Client: Which surface does my minibinder cover on this immunity protein from Enterobacterales?

Target: MINFKEMIERESVENILLYLAPLRSFPDIDNMFVRYKFEIIEKGLLYPAYANLLKGGMFIEDEKGHTRKGPNWKEPEFVTKKKYGIE

Starting binder: MIREEAREALSIFEELLKQSGEERFNGFLNSLRKLSEKVDNPNVSEETLELTRISAEQRIDFIAKRMQ

Here is the predicted structure of the unmutated complex.
């Protein structure tokens, strides 16, 4: 069981996106931030972080607009270390 | 009129969500609700109102891009 509350409270927006954007729809990620760290939404920080990662090649978007891992994508350290119940 | 600009942006965001009728955008319902609460709070700063308008516009752009 993944502890998303602890993850979102402790990790950078960019690292959370590197993990979640290939796995969840963007509106669902938005809702997770509303639930667990609303200040990121209130300060308008989510979309610029995503845009920068997309521009940097960490993500690509398929023809339906879904986010996929891009050529420069790298697994964030908290995933490699299996933090928050990640296997 | 910073507050009114923020309210207008949230109204457009809400209308796009309704017009889409698409379940894939339903994740935005909580950000719509929470941002609307901010705009209606008389004690919020002008900076918060400006950021709220920007946040609504970001989500409007997301939806509009995917509805074309």
């Amino acid at each position: 069981m993944i502890n998303f509350k602890e993850m979102i409270e402790r990790e950078s927006v960019e690292n959370i996106l590197l993990y979640l954007a290939p796995l969840r729809s963007f509106p669902d990620i938005d809702n997770m931030f509303v639930r667990y760290k609303f200040e990121i939404i209130e300060k308008g920080l989510l979309y610029p972080a995503y845009a920068n990662l997309l521009k940097g090649g960490m993500f690509i978007e398929d023809e339906k607009g879904h986010t996929r891992k891009g050529p420069n994508w790298k697994e964030p350290e908290f995933v490699t270390k299996k933090k928050y119940g990640i296997e | 009129m910073i507050r009114e600009e923020a309210r207008e942006a949230l109204s457009i965001f809400e209308e796009l969500l309704k017009q889409s009728g698409e379940e894939r955008f339903n994740g935005f319902l909580n950000s719509l609700r929470k941002l609307s609460e901010k705009v209606d709070n008389p004690n919020v700063s002008e900076e918060t109102l400006e950021l709220t308008r920007i946040s609504a516009e970001q989500r409007i752009d997301f939806i509009a891009k995917r509805m074309q």

Consultant: Its second and third helices cover a mostly helical face, where the target's Phe26, Pro27, Val34, Phe38 and Tyr47 lie among charged residues such as Asp30 and Glu42. All structures and binding outcomes here are computed, not measured. Each mutant is compared with the template, our best design so far.

Client: How does binding shift, if at all, with M1S/S31A?

Consultant: Binder Met1 has no steady contact, while Ser31, in helix 2, hydrogen-bonds to target Asp30. Predicted binding shifts upward, making this the template. Ser1 stays uninvolved, and Ala31 grazes target Asp30 and Val34. Alanine may stabilise the helix, though neither replacement is tested alone.

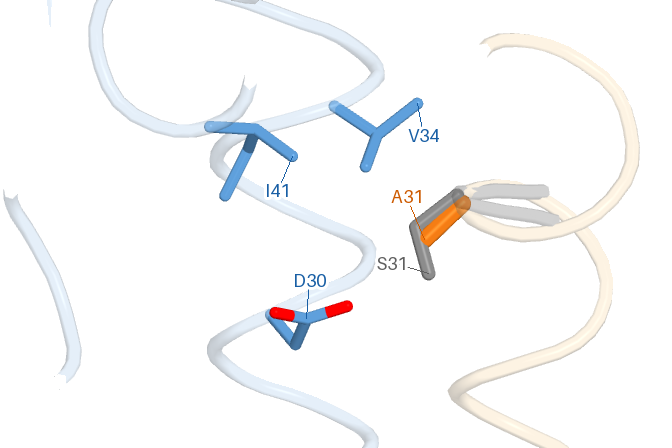
S31A, with the old side chain gray, the new one orange, and target Asp30, Val34 and Ile41 blue. In every panel, a dashed line is a polar contact in that particular model; the text follows the consensus of the predictions, so the two can differ.

Client: I only have budget for mutants that improve binding. Does A31N qualify?

Consultant: It enlarges that lightly touching alanine. It doesn't qualify; predicted binding falls sharply. No reliable pose emerges, so crowding by the polar amide is only a guess.

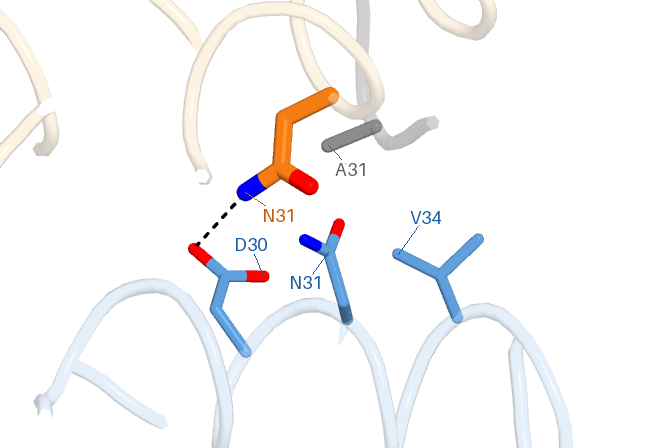
A31N beside target Asp30, Asn31 and Val34.

Client: Characterise the binding outcome of F62W.

Consultant: Binder Phe62, in helix 3, rests against target Phe26, Pro27 and Tyr47. Predicted binding is essentially unchanged, so phenylalanine stays. Tryptophan exchanges Pro27 for target Tyr50, apparently an even trade.

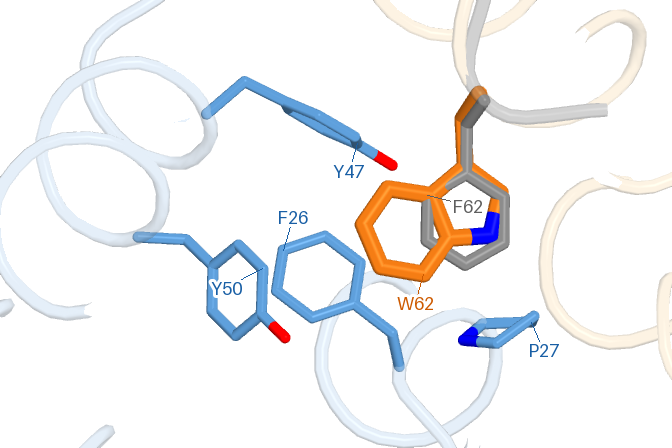
F62W among target Phe26, Pro27, Tyr47 and Tyr50.

Client: Does binding shift with T52I?

Consultant: Binder Thr52, in helix 3, has no steady partner. Modelled binding rises, and this becomes the template. Ile52 brushes target Glu42, and binder Thr48 now packs there too. Isoleucine may help seat the helix against the glutamate's carbon stem.

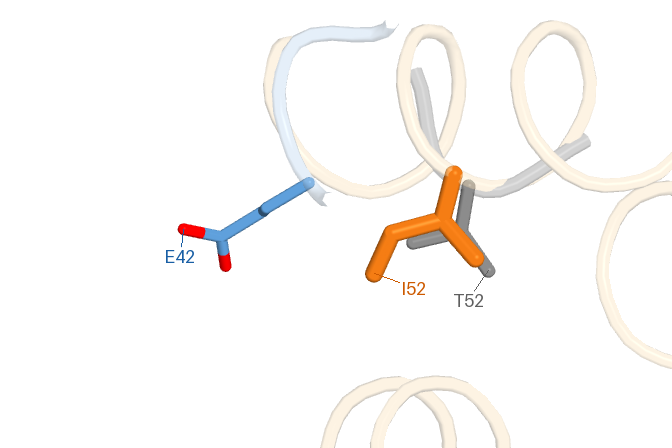
T52I near target Glu42.

Client: Does T48N/F62I earn a place in my budget?

Consultant: These positions touch target Glu42 and the aromatic patch, respectively. It doesn't; predicted binding drops steeply. Asn48 hardly reaches Glu42, Ile62 loses target Pro27, and binder Arg66 trades its salt bridge with target Glu61 for Gly65's backbone. Losing the flat ring may be costly, but either replacement could be responsible.

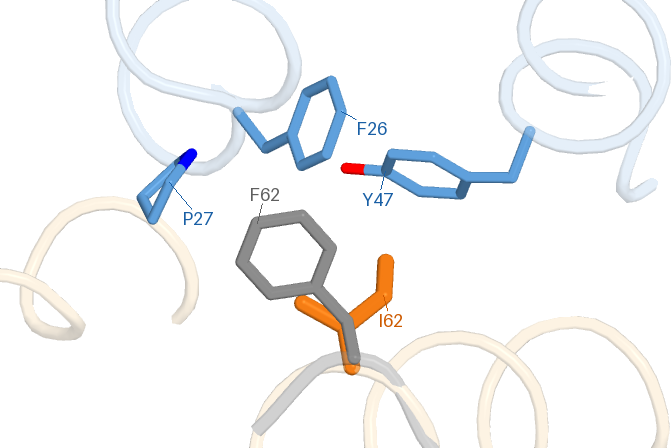
F62I with target Phe26, Pro27 and Tyr47.

Client: What is the outcome of K34R/L51I?

Consultant: Binder Lys34, in helix 2, lies on target Val34 and Phe38; Leu51, in helix 3, meets target Lys43. Predicted binding is impaired. Both replacements keep those partners, but binder Ser55 and Gln58 lose their hydrogen bonds to the target backbone. Isoleucine, branched near the main chain, may nudge helix 3, though its effect isn't isolated.

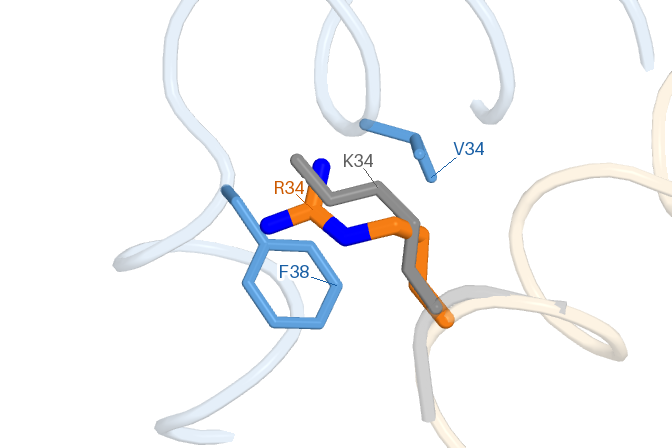
K34R against target Val34 and Phe38.

Client: Which way, if any, does S55V/R66N move binding?

Consultant: In helix 3, Ser55 bonds to target Ile41's backbone and Arg66 pairs with target Glu61. The prediction moves downward. Val55 leans on target Ile41 and Glu42, while Asn66 skims target Gly65. The added packing probably cannot repay the lost polar bonds.

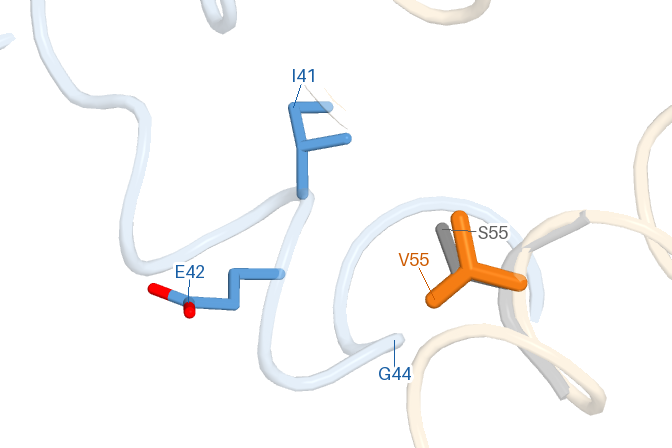
S55V beside target Ile41, Glu42 and Gly44.

Client: Is A31Y/K34Y worth funding?

Consultant: Binder Ala31 lightly touches target Asp30, Val34 and Ile41, and Lys34 covers target Val34 and Phe38. No; computed binding is far weaker. The binder adopts another pose, with both tyrosines against target Phe26 and Tyr47, suggesting that the original arrangement cannot house these rings.

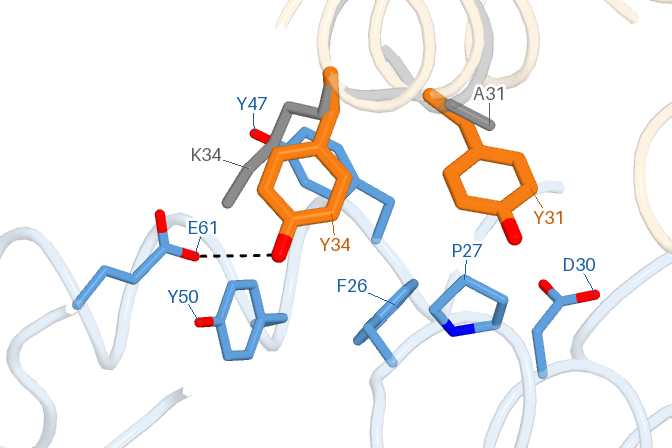
A31Y/K34Y, with the old binder laid onto the new pose, near target Phe26, Asp30, Tyr47, Tyr50 and Glu61.

Client: How would you describe R24E/K38R?

Consultant: In helix 2, Arg24 grazes target Pro27 and Lys64, and Lys38 forms a salt bridge with target Glu42. Predicted binding improves, and both replacements enter the template. Arg38 keeps the bridge and adds target Phe38, Glu24 brushes target Pro27 and His66, and binder Arg66 switches from target Glu61 to Gly65's backbone. Broader packing by arginine or less repulsion near Lys64 could explain the gain.

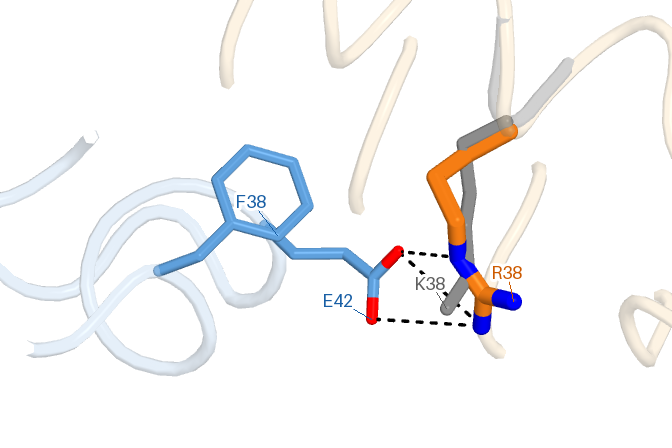
K38R with target Phe38 and Glu42.

Client: Can you tell me how binding shifts with N30F/R59A?

Consultant: Binder Asn30, in helix 2, hydrogen-bonds to target Asn31 and touches Val34. Arg59, in helix 3, pairs with target Asp30 and lies against Tyr47. Predicted binding shifts far downward. Phe30 merely packs against Asn31, and Ala59 scarcely reaches Tyr47. Leaving neighbouring polar groups on the target without partners is a likely cause.

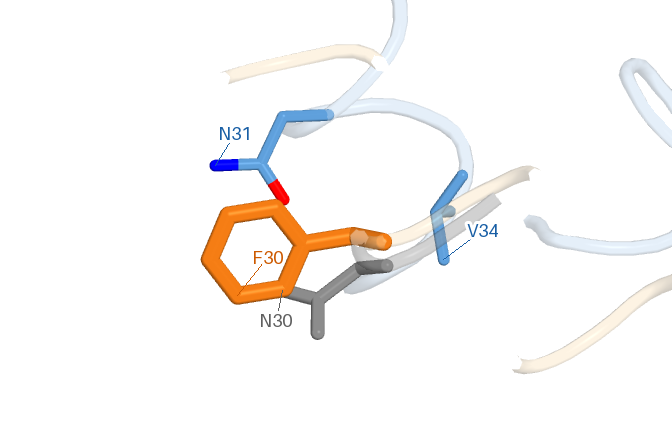
N30F beside target Asn31 and Val34.

Client: Would I52L/R59V qualify for my budget?

Consultant: Binder Ile52 rests on target Glu42, and Arg59 holds that Asp30 bridge. It wouldn't; expected binding goes down. Leu52 retains Glu42 and Val59 retains target Tyr47, but valine offers Asp30 no polar partner. That seems the likelier cause, although leucine may contribute.

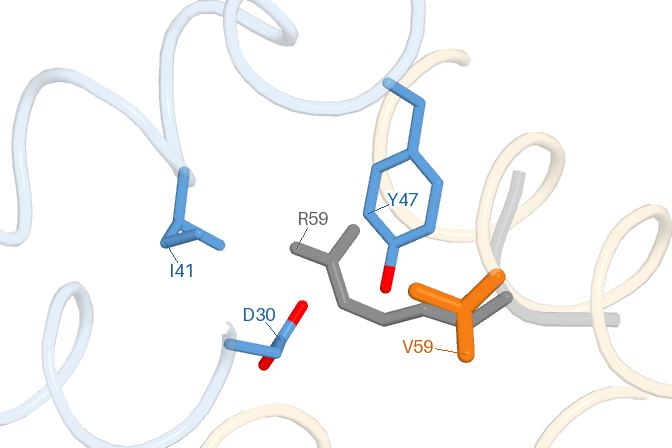
R59V with target Asp30, Ile41 and Tyr47.

Client: Characterise E24R/R59H.

Consultant: Binder Glu24 skims target Pro27 and His66, while Arg59 engages target Asp30 and Tyr47. Modelled binding is about the same, so the template stands. Arg24 grazes Pro27; His59 hydrogen-bonds to Asp30 and keeps Tyr47. A hydrogen bond may substitute for the salt bridge, unless the replacements offset each other.

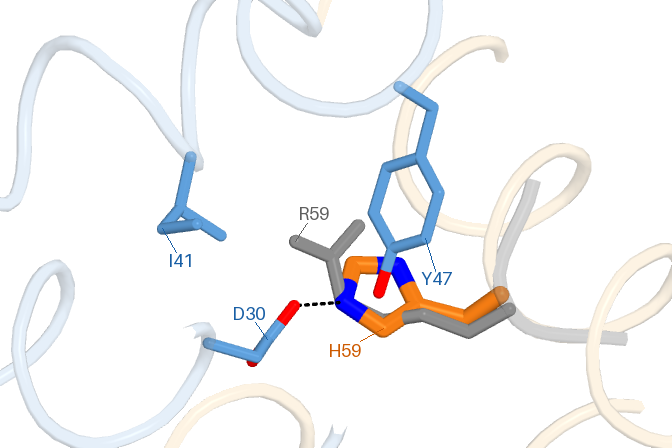
R59H with target Asp30, Ile41 and Tyr47.

Client: Is there any shift with Q58L?

Consultant: Binder Gln58, in helix 3, bonds to target Gly44's backbone and packs against Gly44 and Tyr47. Predicted binding shifts downward. Leucine keeps only Tyr47, which suggests that the amide's grip on the backbone matters.

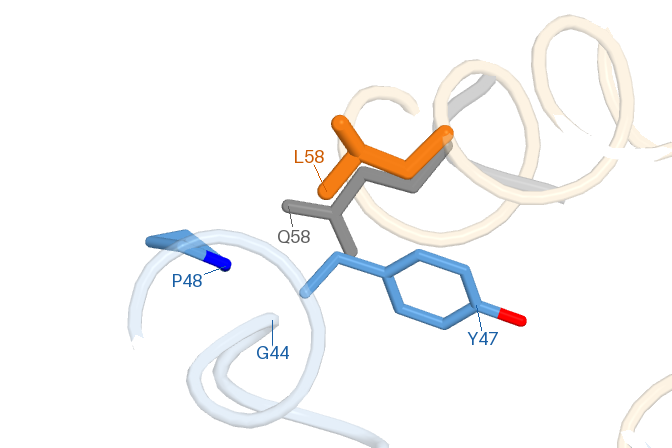
Q58L near target Gly44, Tyr47 and Pro48.

Client: Should I spend on L35A/L51A?

Consultant: Binder Leu35, in helix 2, sits on target Phe38 and Ile41, and Leu51 on target Lys43. No; computed binding declines. Ala35 has no steady contact, Ala51 meets target Glu42 instead, and nearby packing thins. The methyl groups are probably too small to fill the space.

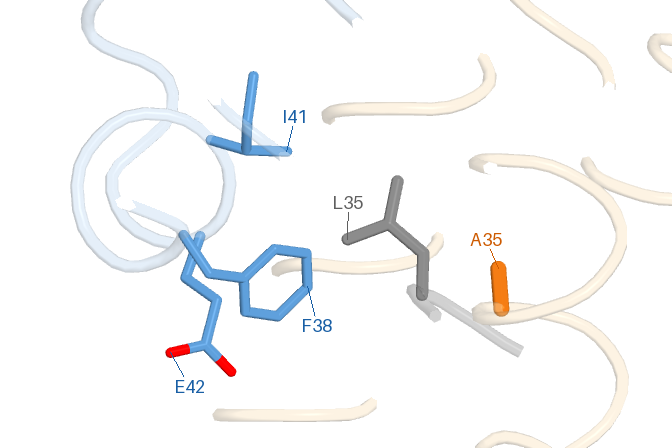
L35A beside target Phe38, Ile41 and Glu42.

Client: What outcome does T48R give?

Consultant: Binder Thr48, early in helix 3, touches target Glu42. Predicted binding is roughly unchanged, so threonine stays. Arginine gains a salt bridge with Glu42 but approaches target Lys43, so attraction and repulsion may cancel.

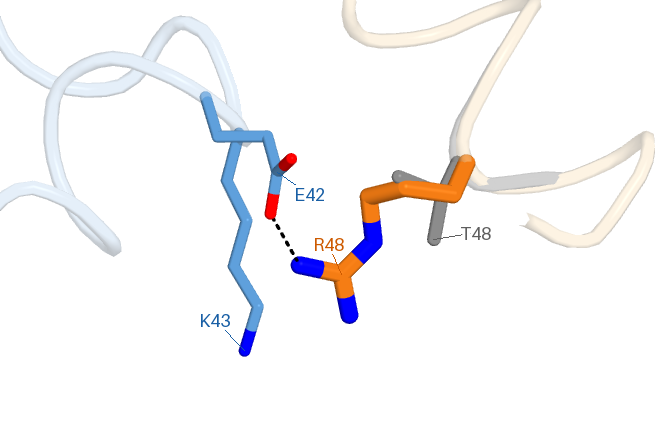
T48R with target Glu42 and Lys43.

Client: How does binding respond to K34Q?

Consultant: Binder Lys34 lies across target Val34 and Phe38. The prediction doesn't appreciably shift, and lysine stays. Glutamine keeps both contacts, implying that the carbon chain matters more here than the charge.

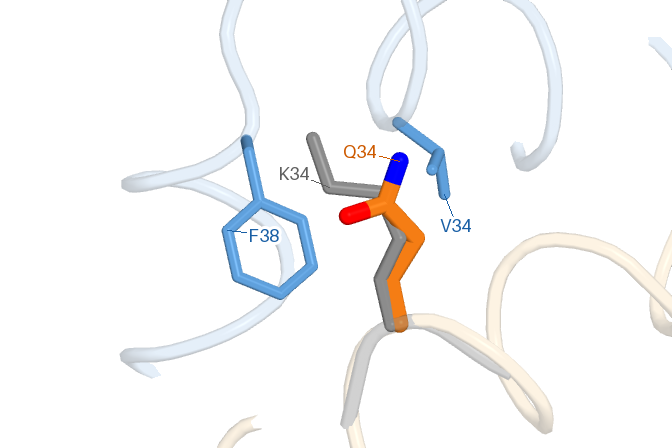
K34Q against target Val34 and Phe38.

Client: Does K34R/R66L make my budget?

Consultant: Lys34 has those same partners, and binder Arg66 bonds to target Gly65's backbone. It doesn't; predicted binding is flat. Arg34 keeps its packing and adds a bond to target Val34's backbone, while Leu66 only brushes target Lys64 and Gly65. The bonds may balance, or neither may matter much.

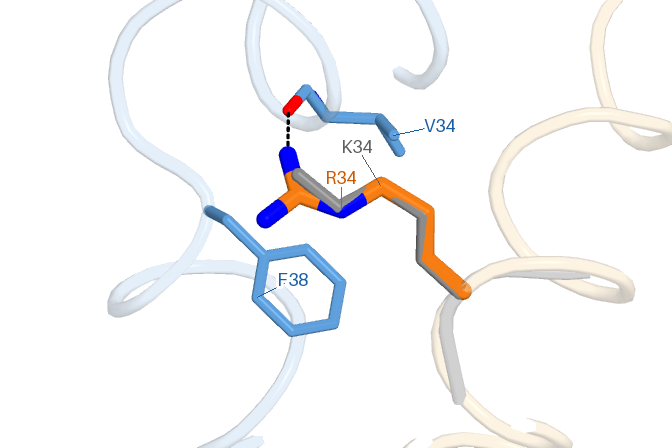
K34R beside target Val34 and Phe38.

Client: Which design comes out best?

Consultant: The template carrying M1S/R24E/S31A/K38R/T52I. It is predicted to bind far better than the start, with a confidently modelled interface.

Its sequence: SIREEAREALSIFEELLKQSGEEEFNGFLNALRKLSERVDNPNVSEETLELIRISAEQRIDFIAKRMQ

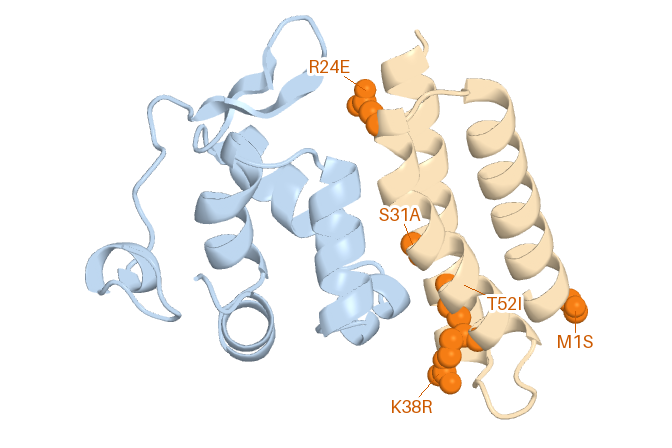
The final complex, with the target pale blue, the binder pale orange and side chains that differ from the start as orange spheres.

Client: So what does this target want from a binder?

Consultant: The predictions favor hydrophobic packing interspersed with specific polar bonds. For packing, they favor an aromatic ring at binder position 62 against target Phe26 and Tyr47, leucines at 35 and 51, and isoleucine at 52, with a small alanine at 31.

For polar bonds, they favor arginine, or perhaps histidine, at 59 for target Asp30, glutamine at 58 for target Gly44's backbone, and arginine at 38 spanning target Phe38 and Glu42. Binder Asn30 and Ser55 also look worth keeping, though, like several of these preferences, that rests on paired replacements.

Binder positions 34, 48 and 66 appear to allow some variation. The predictions argue against enlarging position 31, trimming the packing side chains, or putting nonpolar residues at 55, 58 and 59, where this target offers hydrogen-bonding partners.